Interviewer: The target is a DUF6916 domain-containing protein: MEAYDLSQITSSDFTPYVQQSLEIHFAENVVVQAVLKGVTELNGYSPLERKSFSVELQTIGDHRAHQQGIYRIVHATGKFLDVFMVPIGPDREGMRYEVLFS

The starting antibody Fv, numbered sequentially along each chain, is: VH: QVELVQSGAEVKKPGESLKISCKGSGYTFTNYSIGWVRQAPGKGLEWMGIIYPEVSLARYSPSFQGQVTISADKSISTAYLQWSSLKASDTAMYYCARVRLGGSPQLIDYWGQGTLVTVSS VL: DIALTQPASVSGSPGQSITISCTGTSSDIGGYDYVSWYQQHPGKAPKLMIYEVSKRPSGVSNRFSGSKSGNTASLTISGLQAEDEADYYCSSYNSETRLLVFGGGTKLTVL

This is the structural model for those sequences.
């Protein structure tokens, strides 16, 4: 598995993965299935690197609101990122999270 | 002991710039977010927006988008609210608020003491 | 911004119970159990009284209780005391803005 440089990633890197599944590693032994629900460009300040954006993840079968923080997300191909994400509320499937890139 | 200490009261004229501060102590600053709340004289609380210090990303309520800048310097555990050109209608009390996102999204658990900003000609 | 609806004022006598309502939509109050209530005395910063609809932080009297039904949350203060005279604000997460929203505030007068 290889880590990406978060400063180089743009919203378009995630667009092909919308509706695909991934794992969120909240802890060594806490791995939760999630679906990438969408990618949104933000009208925030990101003056010299890339436009700020968010990625919405929805966990499946886990309605716990895990604390905001940096967690590893892992795609089935073995690619992974360590990303900052925050819980934004439950739904029928689980808990929704917003991954924030600035 | 968690504490949010804001910079002192300000008296300004329309058109001037201003940057007020909120310093957090007694906790790990980047584990929480800081929000800003406006209260015009005799009026209610208005949510202005939030800064996520870990990633230096601000998110604004629609009526404040483009009107102010929210930022943070995590190296000194400080969040900021700033105006490039103040208006008389910016006269208000401004509170910073620590936002806990663990079990509840966007719960305010601690408030700063407030910074009174008066803008008059 | 979307604001939650609260009555402008309520009043009660010492020892009585009063209830303050906070009405929103399915995008905030109705859709989530993340309603909070804040007490603000004149010239002071607000103080958290209730979170997650009905939970009390340490140090908050059990005279304060919270509930919700549909799109309306309620704060109930039993055994009303003079020091309860203050402004009260509800708040909730709003899924459309992904930010907090406040109610307009309710002035409680203890007669």
């Amino acid at each position: 598995m290889e880590a990406y440089d978060l400063s180089q990633i743009t919203s378009s890197d995630f667009t092909p993965y919308v509706q695909q599944s991934l794992e969120i590693h909240f802890a060594e032994n806490v791995v939760v299935q999630a679906v990438l629900k969408g990618v949104t460009e933000l009208n925030g300040y990101s003056p010299l690197e890339r436009k700020s954006f968010s990625v919405e993840l929805q966990t499946i079968g886990d309605h716990r609101a895990h604390q905001q923080g940096i967690y590893r997300i892992v795609h089935a191909t073995g690619k992974f990122l360590d990303v900052f994400m925050v819980p934004i509320g439950p739904d029928r499937e689980g808990m929704r999270y917003e991954v924030l890139f600035s | 002991q968690v504490e949010l200490v804001q910079s002192g009261a300000e008296v300004k004229k329309p058109g001037e710039s201003l940057k007020i501060s909120c310093k957090g102590s007694g906790y790990t600053f980047t584990n929480y977010s800081i929000g800003w709340v406006r209260q015009a004289p005799g009026k209610g609380l208005e949510w202005m927006g939030i800064i996520y210090p870990e990633v230096s990303l601000a998110r604004y309520s629609p009526s404040f988008q483009g009107q102010v800048t929210i930022s943070a310097d995590k190296s000194i555990s400080t969040a900021y609210l700033q105006w490039s050109s103040l208006k008389a209608s910016d006269t208000a009390m401004y509170y910073c608020a620590r936002v806990r996102l663990g079990g509840s999204p966007q719960l305010i658990d601690y408030w700063g003491q407030g910074t009174l900003v008066t803008v008059s000609s | 911004d979307i604001a939650l609806t609260q009555p402008a004022s309520v009043s009660g006598s010492p020892g009585q119970s009063i209830t303050i309502s906070c009405t929103g939509t399915s995008s905030d109050i109705g859709g989530y159990d993340y309603v909070s209530w804040y007490q603000q005395h004149p010239g002071k910063a607000p103080k958290l009284m209730i979170y997650e609809v009905s939970k009390r932080p340490s140090g908050v009297s059990n005279r304060f209780s919270g509930s919700k039904s549909g799109n309306t949350a309620s704060l109930t203060i039993s055994g009303l005391q003079a020091e309860d005279e203050a402004d009260y604000y509800c708040s909730s997460y709003n899924s459309e803005t992904r930010l907090l929203v406040f109610g307009g505030g309710t002035k409680l007068t203890v007669l």

What is the site like?

Designer: The target's strands offer hydrophobic Phe84, Val86 and Leu100 to CDR-H2, and acidic Glu56 and Glu98 to the binder's arginines. Its loop residue Gln68 meets CDR-H1 and CDR-H3. All structures and binding outcomes here are predictions, without experimental backing.

Interviewer: Can VL Tyr93Val be regarded as beneficial?

Designer: No, it is predicted to be detrimental. This CDR-L3 tyrosine hydrogen-bonds to the backbone of target Ile88. With valine, no reliable pose emerges, so the cause is uncertain.

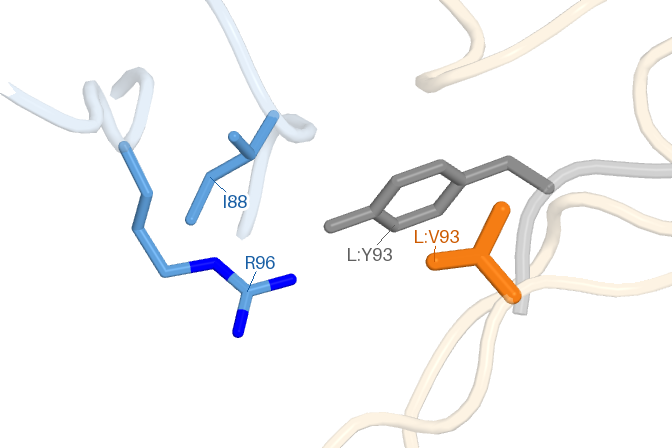
VL Tyr93Val beside target Ile88 and Arg96, with the old side chain gray, the new one orange and target residues blue. Each close-up shows one of several predicted models, with close polar atoms joined by dashes; the discussion ignores those that don't recur across predictions.

Interviewer: How does VL Arg98Gln change binding?

Designer: It sharply erodes predicted binding. The CDR-L3 arginine forms salt bridges with target Glu56 and Glu98. The mutant cannot be placed confidently, plausibly because neutral glutamine cannot balance those acids.

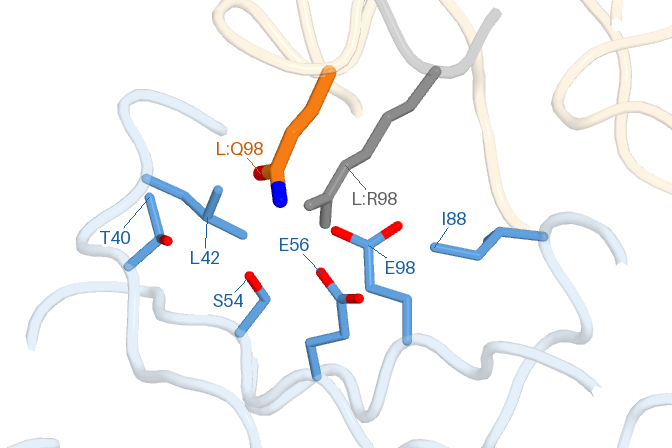
VL Arg98Gln near target Glu56, Ile88 and Glu98.

Interviewer: Where does VH Leu101Ser stand against the start?

Designer: Far ahead in predicted binding, and it becomes the best design so far. In CDR-H3, leucine rests against target Gln68 and Val86. Serine instead hydrogen-bonds to the Gln68 backbone and contacts target Pro87, while VH Ser33 gains a bond to Gln68. A small polar residue seems to suit this loop.

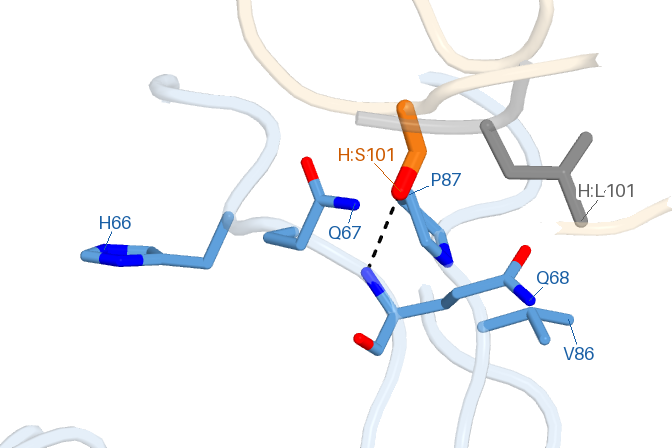
VH Leu101Ser among target Gln68, Val86 and Pro87.

Interviewer: Is adding VH Gly103Pro beneficial?

Designer: No, it is computed to be inconsequential, so glycine stays. Its backbone bond to target Ala65 gives way to glancing contacts with Ala65, Gly89, Pro90 and Met95, and VH Ser101 loses its bond to target Gln68. New hydrogen bonds, from VH Asn31 to target Gln67 and VL Tyr34 to target Arg96, may compensate.

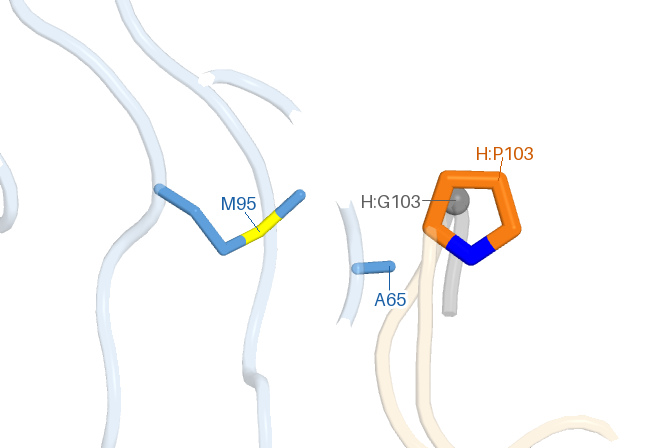
VH Gly103Pro near target Ala65 and Met95, with the old binder laid onto the new pose.

Interviewer: What does VH Glu54Ala do to binding?

Designer: It leaves predicted binding about as is, and is not kept. The CDR-H2 glutamate lies against target Ile70 and Phe84, and alanine retains the Phe84 contact. The charge appears dispensable.

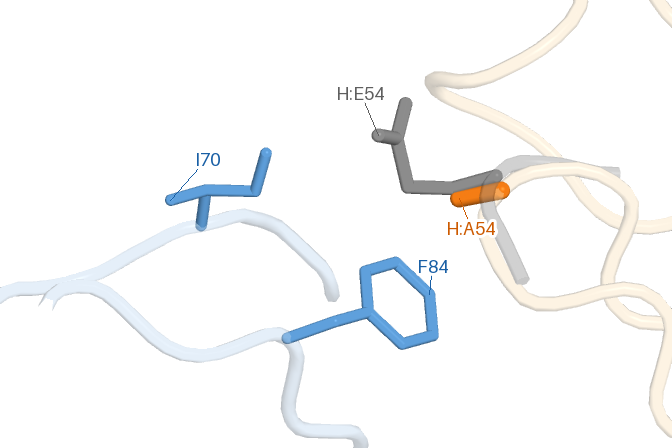
VH Glu54Ala beside target Ile70 and Phe84.

Interviewer: Where does VL Tyr93Ile stand?

Designer: Roughly level with the best design so far, as modelled, so tyrosine stays. Isoleucine only grazes target Ile88, where tyrosine both packs and hydrogen-bonds. VH Ser33 also loses its bond to target Gln68, but added VH packing against target Ala65, Gln67 and Gln68 may offset these losses.

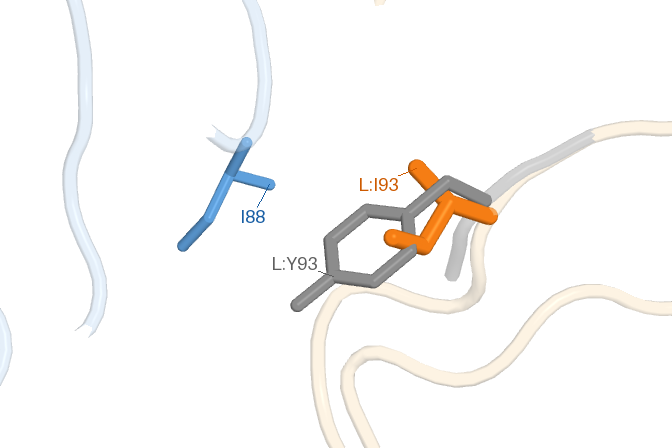
VL Tyr93Ile beside target Ile88, with the old binder laid onto the new pose.

Interviewer: Does VH Ser33Trp help engage the target?

Designer: No, it is predicted to be highly detrimental. This CDR-H1 serine hydrogen-bonds to target Gln68, and tryptophan yields no trustworthy pose. Its large ring probably lacks room.

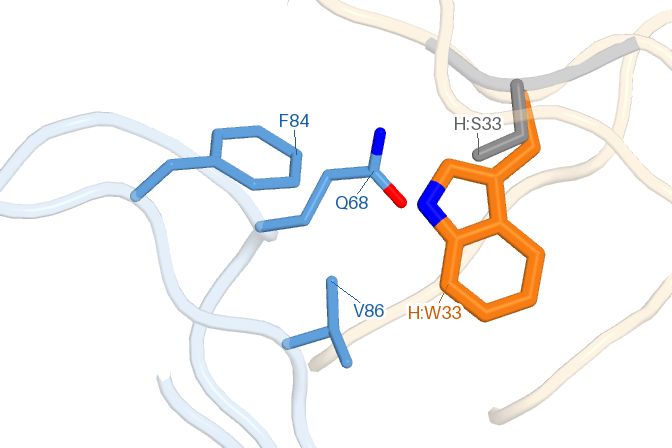
VH Ser33Trp laid onto the earlier pose, near target Gln68, Phe84 and Val86.

Interviewer: Briefly, how does VH Glu54Asp change binding?

Designer: It erodes computed binding. Glutamate's contacts with target Ile70 and Phe84 disappear, and nothing stable replaces them. Since alanine is tolerated, shortness alone is an unlikely cause. Aspartate may hold its charge awkwardly near this hydrophobic surface.

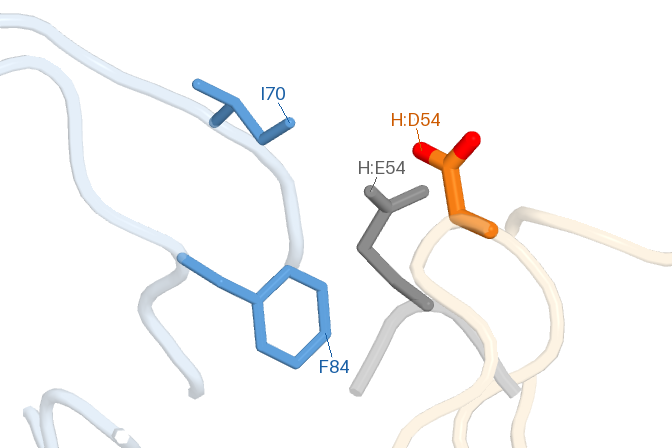
VH Glu54Asp beside target Ile70 and Phe84.

Interviewer: Where does the VH Thr30Ser mutant rank?

Designer: Behind the best design so far in predicted binding. This CDR-H1 threonine just brushes target Gln68 and Phe84, and serine makes no lasting contact. Such faint contacts do not really explain the decline.

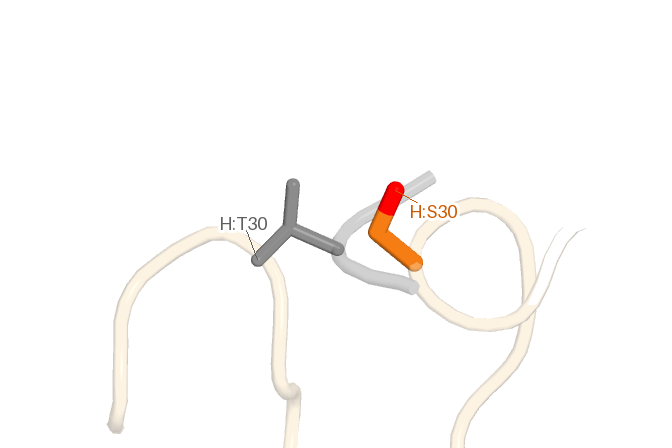
VH Thr30Ser, with no target residue close enough to draw.

Interviewer: Can VL Tyr93Phe be called beneficial?

Designer: No, it is predicted to be inconsequential, and is not adopted. Phenylalanine keeps the packing against target Ile88 without the hydrogen bond. Together with isoleucine, it suggests that bond is optional. Valine may simply be too small, though its result comes from the starting background.

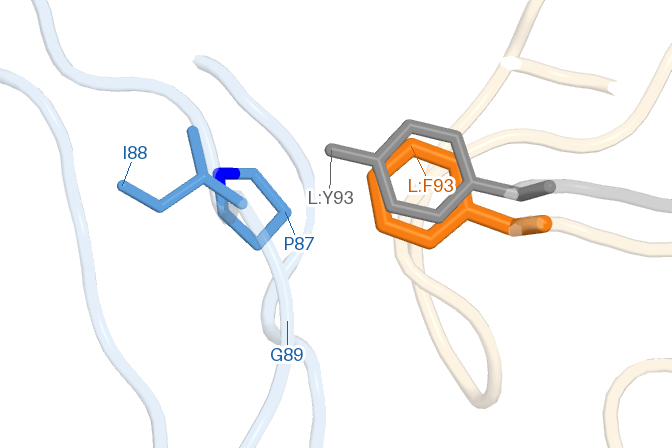
VL Tyr93Phe alongside target Pro87, Ile88 and Gly89.

Interviewer: How does VH Pro105Ile affect binding?

Designer: It boosts predicted binding and joins VH Ser101 in the best design so far. Packing at this CDR-H3 position moves from target Ile88 to Pro87, and VH Ser101 now bonds to the backbone of target Gln68 through its own backbone. Isoleucine may fit Pro87's nonpolar ring well, or removing proline may let the binder's loop settle.

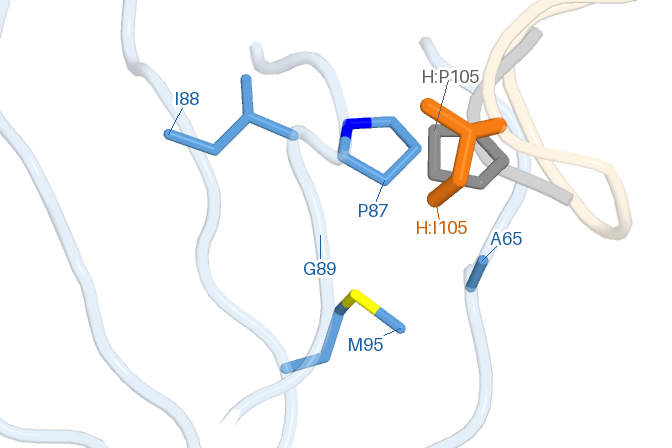
VH Pro105Ile near target Ala65, Pro87 and Ile88.

Interviewer: Where does VH Val55Ala stand against that design?

Designer: Behind it, by prediction. Both CDR-H2 residues touch target Phe84 and make a backbone hydrogen bond to target Ser102. Alanine even adds contact with target Leu100, and VH Asn31 gains a bond to target Gln68, so the contacts leave this loss unexplained.

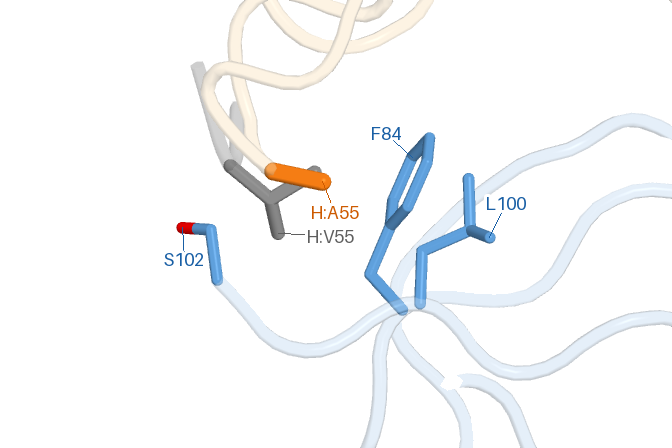
VH Val55Ala among target Phe84, Leu100 and Ser102.

Interviewer: Is VH Ser101Asp beneficial for engagement?

Designer: No, it is modelled as detrimental. Aspartate still bonds to the backbone of target Gln68, but leans on Gln67 instead of Pro87. Despite gains elsewhere, VH Ser33 and Val55 lose their hydrogen bonds to the target, and VH Glu54 leaves target Ile70. Accommodating a charge here may disturb the neighbouring loops.

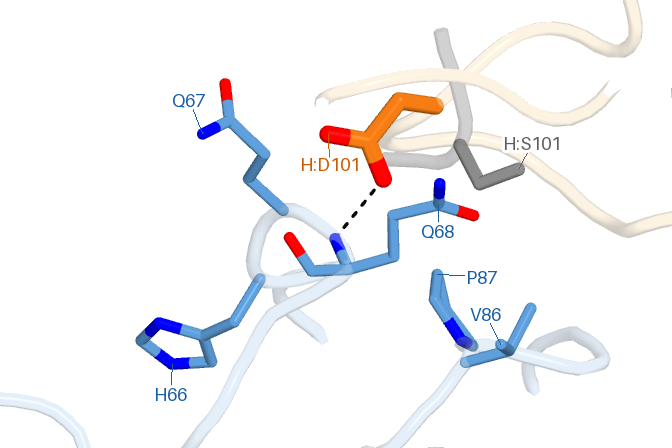
VH Ser101Asp among target Gln67, Gln68 and Pro87.

Interviewer: What does VH Val55Tyr do to binding?

Designer: It severely erodes predicted binding. Tyrosine reaches target Ile70 as well as Phe84, but the pose shifts and the bond to target Ser102 goes. VH Glu54 loses its packing, and VH Ser101 its backbone bond to target Gln68. The ring seems to displace its neighbour, at a cost that new contacts elsewhere do not repay.

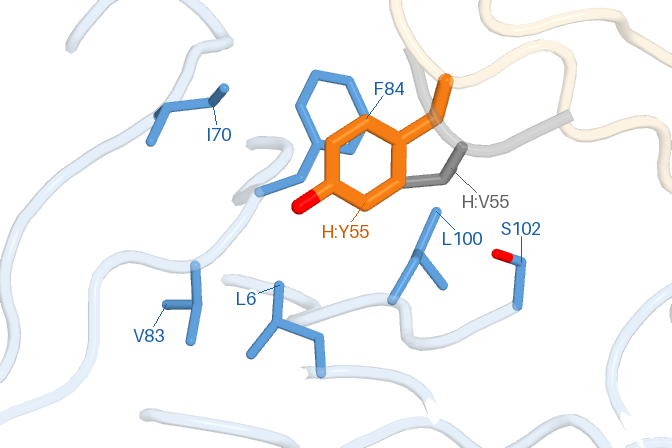
VH Val55Tyr near target Ile70, Phe84 and Ser102.

Interviewer: Where does VH Tyr52Phe stand?

Designer: Ahead of the best design so far in predicted binding, so it is kept. Either CDR-H2 ring sits against target Phe84, Val86 and Leu100, and with phenylalanine, VH Tyr32 gains a backbone hydrogen bond to target Gln68. Dropping the hydroxyl probably avoids burying a polar group on a hydrophobic patch.

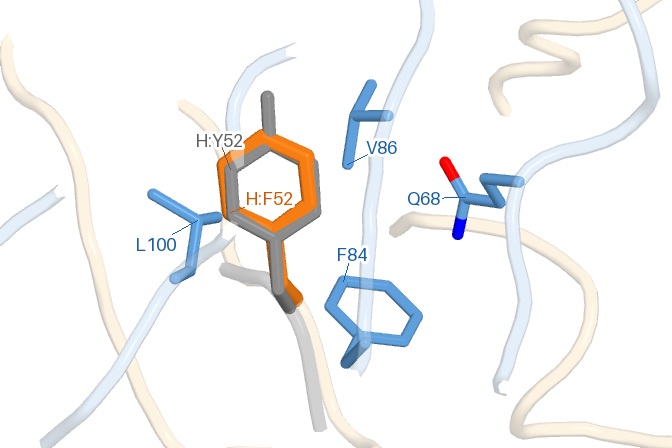
VH Tyr52Phe among target Gln68, Phe84, Val86 and Leu100.

Interviewer: Which design is best overall?

Designer: The one with the VH substitutions Leu101Ser, Pro105Ile and Tyr52Phe, far ahead of the start in predicted binding and with a confidently modelled interface: VH: QVELVQSGAEVKKPGESLKISCKGSGYTFTNYSIGWVRQAPGKGLEWMGIIFPEVSLARYSPSFQGQVTISADKSISTAYLQWSSLKASDTAMYYCARVRSGGSIQLIDYWGQGTLVTVSS VL: DIALTQPASVSGSPGQSITISCTGTSSDIGGYDYVSWYQQHPGKAPKLMIYEVSKRPSGVSNRFSGSKSGNTASLTISGLQAEDEADYYCSSYNSETRLLVFGGGTKLTVL

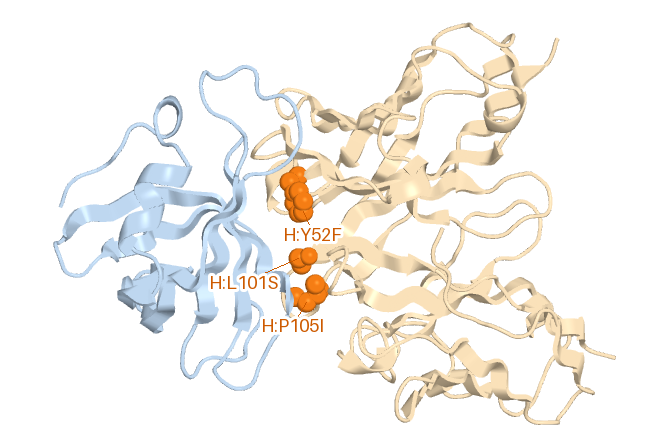
The whole final complex, with the target pale blue, the binder pale orange and side chains that differ from the start as orange spheres.

Interviewer: What does this target want from a binder?

Designer: The predictions favor phenylalanine at VH 52 on the target's hydrophobic strands, with medium-sized valine at VH 55. They favor small polar serines at VH 33 and 101 beside target Gln68, and isoleucine at VH 105 against target Pro87. VL Arg98 pairs with target Glu56 and Glu98, with VH Arg59 also meeting the latter. VL 93 accepts tyrosine, phenylalanine or isoleucine, and VH 54 glutamate or alanine.

They weigh most heavily against bulky rings at VH 33 or 55 and neutral glutamine at VL 98. They also disfavor aspartate at VH 54 or 101, and shrinking VH 30 to serine, VH 55 to alanine or VL 93 to valine.